Designing a nanobody against the chaperone NapD

This site on NapD, a chaperone from Pseudomonadota, presents a binder with several kinds of chemistry at once. A helix mixes aliphatic side chains with polar and charged ones, a neighbouring strand offers backbone hydrogen bonds, and the loop at the end of the chain is acidic. A binder has to cover the nonpolar surface without leaving the polar groups around it buried and unpaired. All structures and mutation effects described here came from computation, and none was measured experimentally.

Target sequence: MNIASLVVRAKPEDFAVVHDFLKQVPGVEVQGESLETGRIVVTVEDGEGWSVTDSILKVNLGPRVQGVTLAYEYTDEGLENLEA

Starting nanobody (VHH): EVQLLESGGGLVQPGGSLRLSCAASGFTFSNFNISWVRQAPGKGPEWVSGIRAKSGRTYYADSVKGRFTISRDNSKNTLYLQMNSLRAEDTAVYYCAKLGLDRGGNIHLYRGQGTLVTVSS

Modelled complex:
Amino acid sequence: MNIASLVVRAKPEDFAVVHDFLKQVPGVEVQGESLETGRIVVTVEDGEGWSVTDSILKVNLGPRVQGVTLAYEYTDEGLENLEA
Amino acid sequence: EVQLLESGGGLVQPGGSLRLSCAASGFTFSNFNISWVRQAPGKGPEWVSGIRAKSGRTYYADSVKGRFTISRDNSKNTLYLQMNSLRAEDTAVYYCAKLGLDRGGNIHLYRGQGTLVTVSS
Repeated sequence: MNIASLVVRAKPEDFAVVHDFLKQVPGVEVQGESLETGRIVVTVEDGEGWSVTDSILKVNLGPRVQGVTLAYEYTDEGLENLEA
Repeated sequence: EVQLLESGGGLVQPGGSLRLSCAASGFTFSNFNISWVRQAPGKGPEWVSGIRAKSGRTYYADSVKGRFTISRDNSKNTLYLQMNSLRAEDTAVYYCAKLGLDRGGNIHLYRGQGTLVTVSS
């Protein structure tokens, strides 16, 4: 079982666009947000037909996404080899 | 340093085939998931396909399923994308891509300079 928690950063005026995109990324669920700080907290979980890594990549490529920070990971092996 | 070098792009007619390669260095290739991403003129980047390091499982965007095949050869530190039944909408610069994590926890996408695929009659 692999799950990660991400902080997605965006301008407050772009939150609607970013939310609509995030809903389409497999395994991603929005857990909270702060317009004041421009942050959206999501979880990403493995599933049939996708992996946490592929979905994190999709989040990182999202329109109007300014950056993505890994908040924590929860897995037997850690996130599959994200380290350089 | 992480380096990714794409090659194999070119001009091809609709219905044709191309095979892209991605030469990797500066990291233990066999330990990392690697993906193909493409960017068509005037559009944002689009994830195309991914391959898992441990399981070897492959994943595809719906727009390319059944036409494209991702593979890797860990002995040569090389990722491949076999593209068959090419269509005009496949025209794009293709990049291989690897996620990384900096010390501040920020996710970084490593990619090369890309290789251009043009599908035109």

Numbering is sequential along each chain, with no antibody scheme applied. At the start, the binder's CDR3 lay across the helix and paired with the strand at target V68 and L70. Its framework also met the helix, CDR2 covered target G49 to S51, and CDR1 reached target T53 and the acidic loop. Each candidate was made from the best design so far, called the reference, and compared with it.

The first candidate, L99I/G104Q in CDR3, left predicted affinity about the same. Isoleucine touched target T53, I56, L57 and L82 just as leucine had, and binder position 104 only grazed target T69 with either residue. New contacts elsewhere, including a salt bridge from binder R52 to target D46, brought no net gain, and the mutations were not kept.

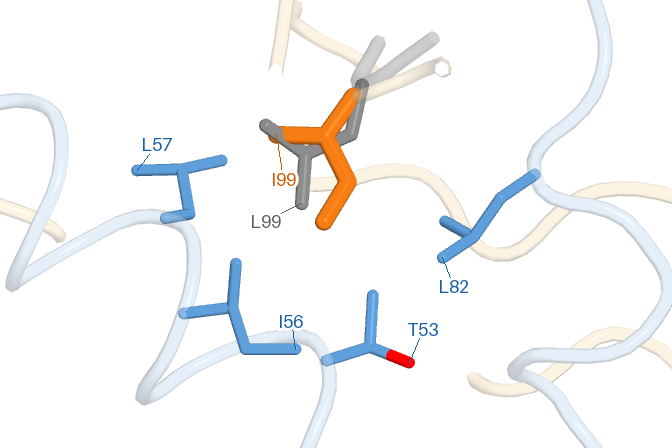
L99I beside target T53, I56, L57 and L82, with the old side chain in gray, the new one in orange and target residues in blue. The close-ups each come from a single predicted structure, whose polar contacts are dashed; only those that persist from model to model count as bonds in the text.

With I107A in CDR3, predicted affinity decreased. Isoleucine had rested against target V68 while their backbones formed a hydrogen bond. The mutant could not be placed reliably on the target, so lost nonpolar contact is only an inferred cause. The reference stayed.

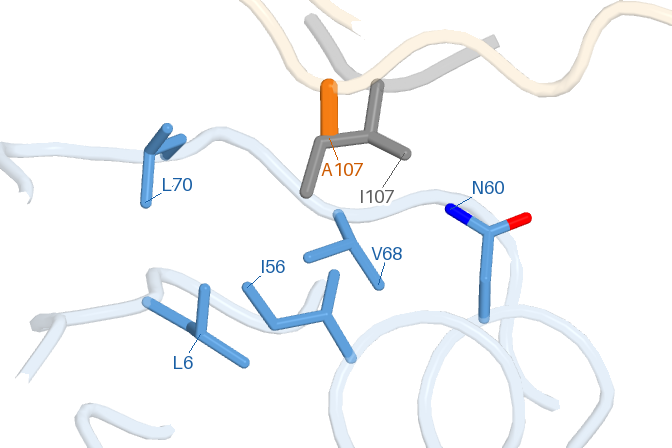
I107A among target L6, I56, N60, V68 and L70.

N33E in CDR1 made no appreciable difference to predicted affinity and was set aside. The side chain stayed against target T53 but moved its hydrogen bond from that residue to target S51. It also brought a negative charge near target D54, which may have offset any benefit.

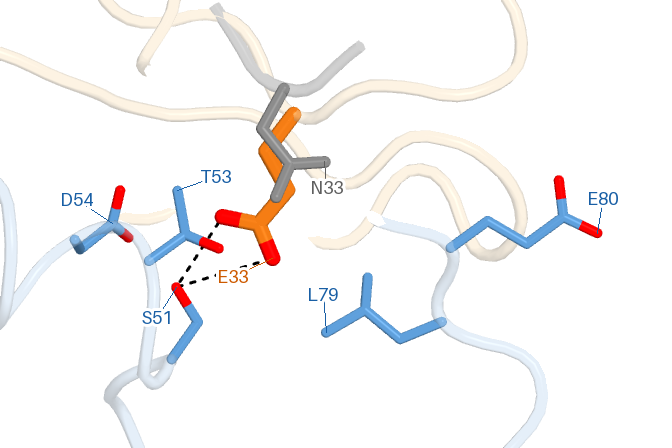
N33E near target S51, T53, D54, L79 and E80.

The I107V candidate was predicted to bind about as well as the reference, which it did not replace. Valine preserved the backbone bond and packing with target V68 and also touched target I56 and N60. A smaller branched hydrophobe apparently sufficed where alanine had not.

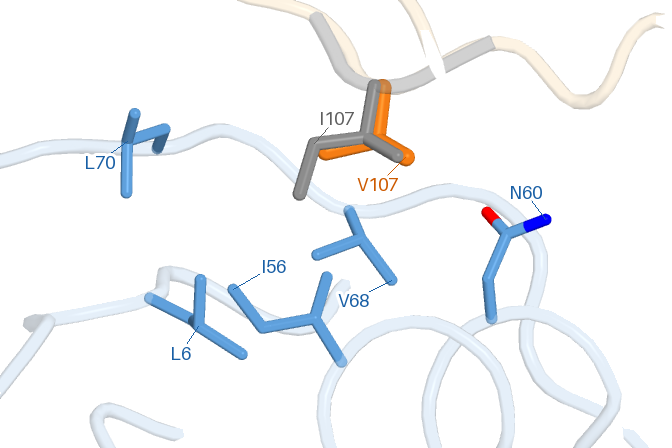
I107V among target L6, I56, N60, V68 and L70.

N33Y/I34M in CDR1 was predicted to bind worse and was dropped. Binder N33 had hydrogen-bonded to target T53, while binder I34 had no consistent target contact. Modelling gave no dependable arrangement for the mutant complex, so contacts could not explain the loss or assign it to either mutation.

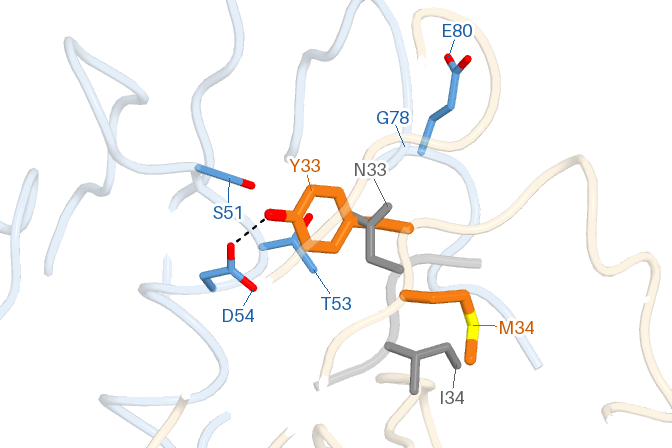
N33Y/I34M with target S51, T53, D54, G78 and E80.

For Y59H/G105V, predicted affinity was essentially unchanged. In CDR2, histidine lay against target G49 and W50 as tyrosine had, and added a hydrogen bond to target D54. In CDR3, valine retained glycine's backbone bond to target L70 and added contact with target T69. Despite these additions, the starting design remained the reference.

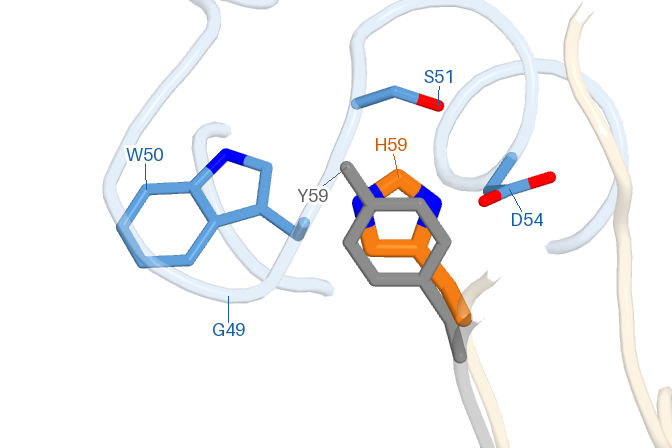
Y59H beside target G49, W50, S51 and D54.

R52M/N106V increased predicted affinity and became the reference. In CDR2, arginine's hydrogen bond to target S51 gave way to simple packing by methionine. In CDR3, asparagine's bond to target T69 was lost, and valine only brushed target V68 and T69. The old polar groups may have cost more to strip of water than their bonds repaid, but neither mutation was tested alone.

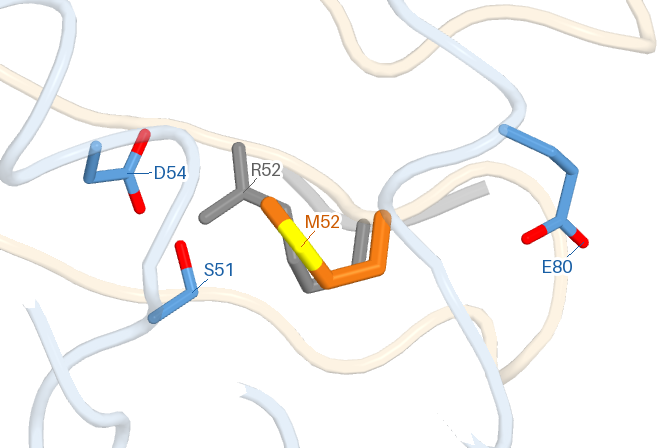
R52M near target S51, D54 and E80.

N33E was then tried on this new reference, and predicted affinity increased. Glutamate again exchanged the hydrogen bond to target T53 for one to target S51, still close to the like charge of target D54. This time it also touched target N81 and made a backbone hydrogen bond with it. Binder M52 shifted from target S51 to E80, which binder A53 and K54 now also contacted. Closer engagement of the acidic loop may explain why a previously neutral mutation helped. It was carried forward.

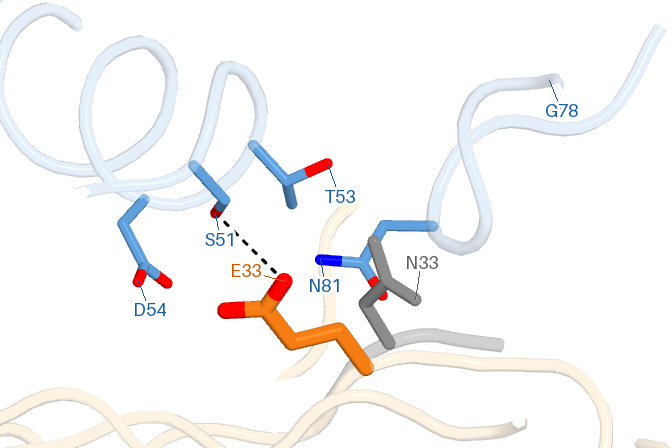
N33E near target S51, T53, D54, G78 and N81.

F32Y in CDR1 had little effect on predicted affinity and was not adopted. Either ring lay against target N81 and E83, and the added hydroxyl found no hydrogen-bond partner on the target. Binder K54 lost its packing against target E80.

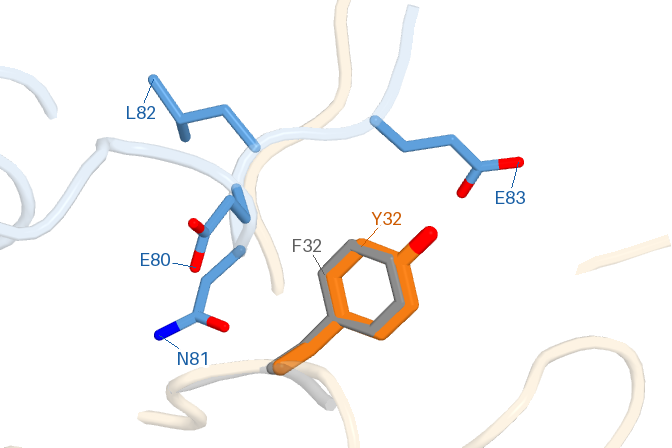
F32Y alongside target E80, N81, L82 and E83.

With E33S/A53S, the nanobody was predicted to bind worse, so the reference stood. Binder S33 touched target E80 but gave up glutamate's contacts with target S51, T53 and N81. In CDR2, binder S53 added a side-chain hydrogen bond to target E80. That bond and the relief of charge repulsion seemingly did not compensate for the shorter reach at position 33, although the two effects were not separated.

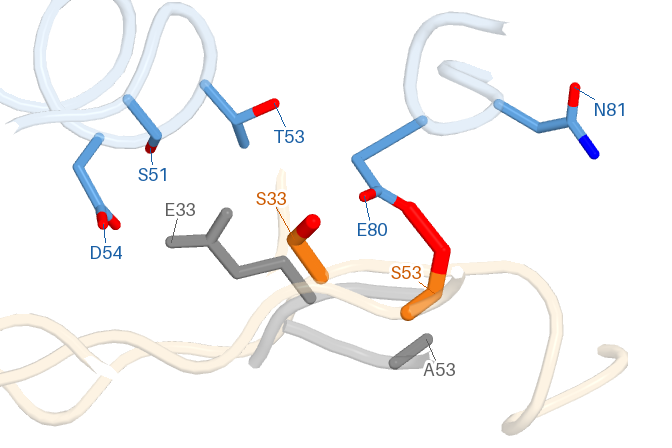
E33S/A53S with target S51, T53, D54, E80 and N81.

F32V/L101T was predicted to bind better and became the reference. Valine surrendered most of the ring's contact with the acidic loop, only skimming target N81. In CDR3, threonine stayed against target L70 and traded contact with target E83 for L82, whose backbone it bonded through both its own backbone and its hydroxyl. Binder K98 also gained a hydrogen bond to the backbone of target E83. Satisfying the loop's backbone plausibly helped, though the credit belongs to the pair.

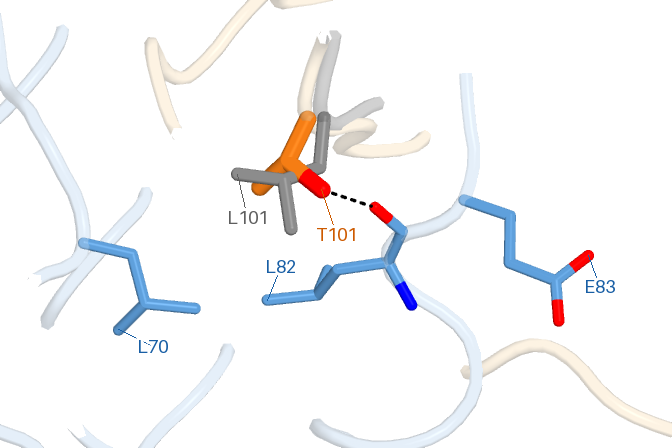
L101T beside target L70, L82 and E83.

L109F in CDR3 caused a large decrease in predicted affinity and was rejected. Phenylalanine kept leucine's contact with target L57 and extended to target L61, while binder I107 lost contact with target N60. The ring may have fitted poorly against the helix, but these modest changes do not explain the size of the loss.

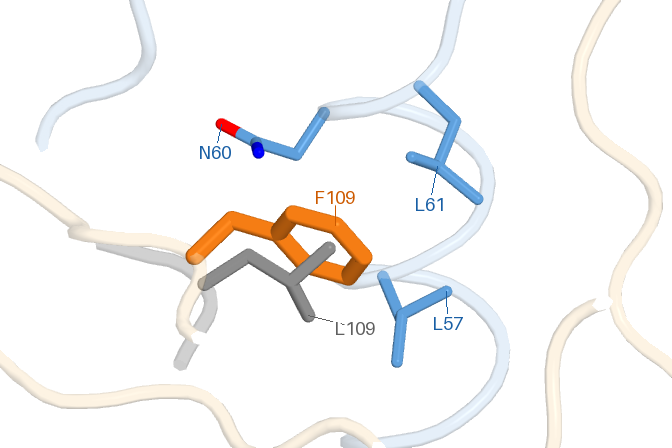
L109F against target L57, N60 and L61.

L99I, now made alone, increased predicted affinity and was kept. In this reference, leucine touched target I56, L57 and L82 but no longer target T53. Isoleucine restored that contact, and binder Y110 gained one with target A84. In the first candidate there had been no such contact to restore, which may explain the difference, although G104Q had also been present then.

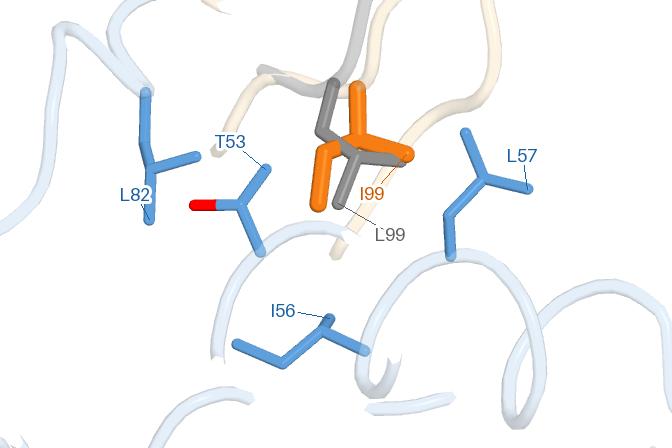
L99I beside target T53, I56, L57 and L82.

The A53H/D102F candidate was predicted to bind far worse and was discarded. Histidine retained the backbone bond to target E80 and added packing and a side-chain bond there. In CDR3, phenylalanine reached target A84, where aspartate had made no lasting target contact. Binder T101 lost contact with target L70, suggesting a disturbed CDR3, but the contacts otherwise offer little explanation.

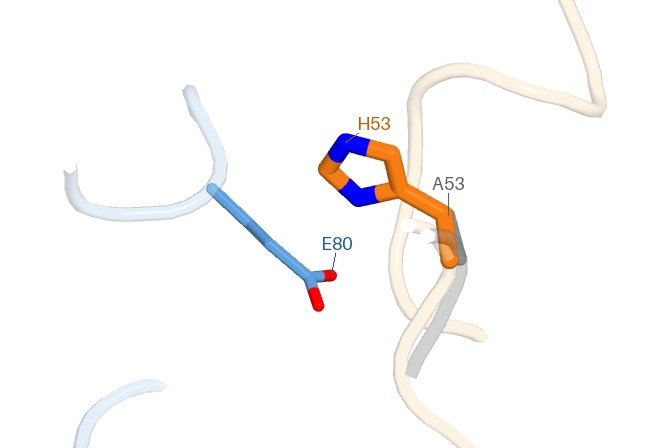
A53H next to target E80.

G100R/L109I decreased predicted affinity, leaving the reference in place. Arginine, like glycine, only skirted target L82 to A84, while isoleucine spread from target L57 to N60 and L61. Some contacts appeared elsewhere, including a hydrogen bond from binder S35 to target D54. However, binder N31 and K98 lost their bonds to the acidic loop's backbone, and binder Y110 left target A84. A looser hold on that loop may have outweighed the gains, and either mutation could have been responsible.

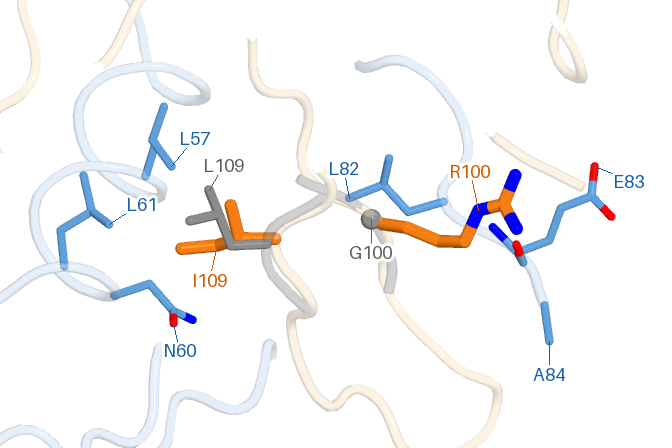
G100R/L109I with target L57, N60, L61, L82, E83 and A84.

I107Q was predicted to bind worse and was not kept. Glutamine maintained the backbone bond to target V68, hydrogen-bonded to target N60 and touched target L70, but lost target I56. Binder I99 also moved off target T53, I56 and L82 and onto N60. A polar amide probably disrupted this largely nonpolar cluster.

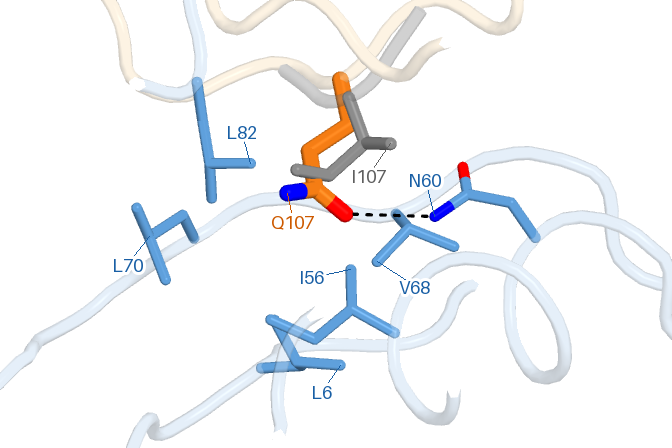
I107Q among target L6, I56, N60, V68, L70 and L82.

The best design overall carried F32V/N33E/R52M/L99I/L101T/N106V. It was predicted to bind far better than the starting nanobody, and its interface was modelled with moderate confidence.

Final sequence: EVQLLESGGGLVQPGGSLRLSCAASGFTFSNVEISWVRQAPGKGPEWVSGIMAKSGRTYYADSVKGRFTISRDNSKNTLYLQMNSLRAEDTAVYYCAKIGTDRGGVIHLYRGQGTLVTVSS

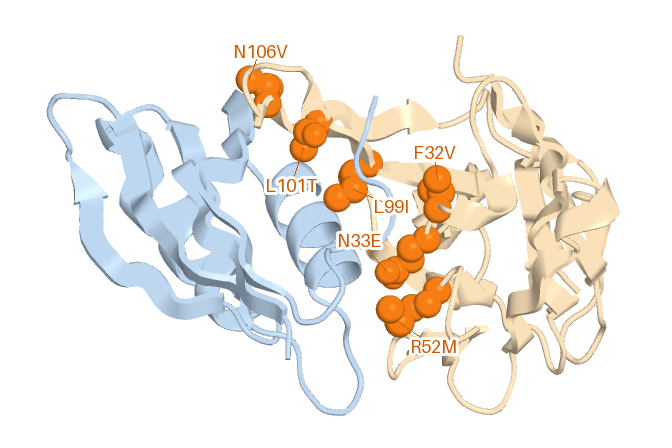
The whole final complex, with the target in pale blue, the binder in pale orange and side chains that differ from the start as orange spheres.

For this target, the predictions favored aliphatic CDR3 side chains against the helix: isoleucine at binder position 99, isoleucine or valine at 107, and leucine at 109. Backbone pairing from binder positions 105 and 107 held the target strand. Binder V37, P45 and W47 also covered the helix but were never varied, and binder position 59 tolerated tyrosine or histidine against target W50.

Around this core, the predictions favored hydrogen bonds to target S51 and the acidic loop's backbone. Glutamate suited binder position 33 once M52 and V106 had replaced polar residues, and threonine suited 101 alongside V32. They disfavored alanine or glutamine at binder position 107 and especially phenylalanine at 109. N33Y/I34M, E33S/A53S, G100R/L109I and, most strongly, A53H/D102F were disfavored as pairs. Extra contacts alone were a poor guide to predicted affinity, and a mutation that was neutral in one design could help in another.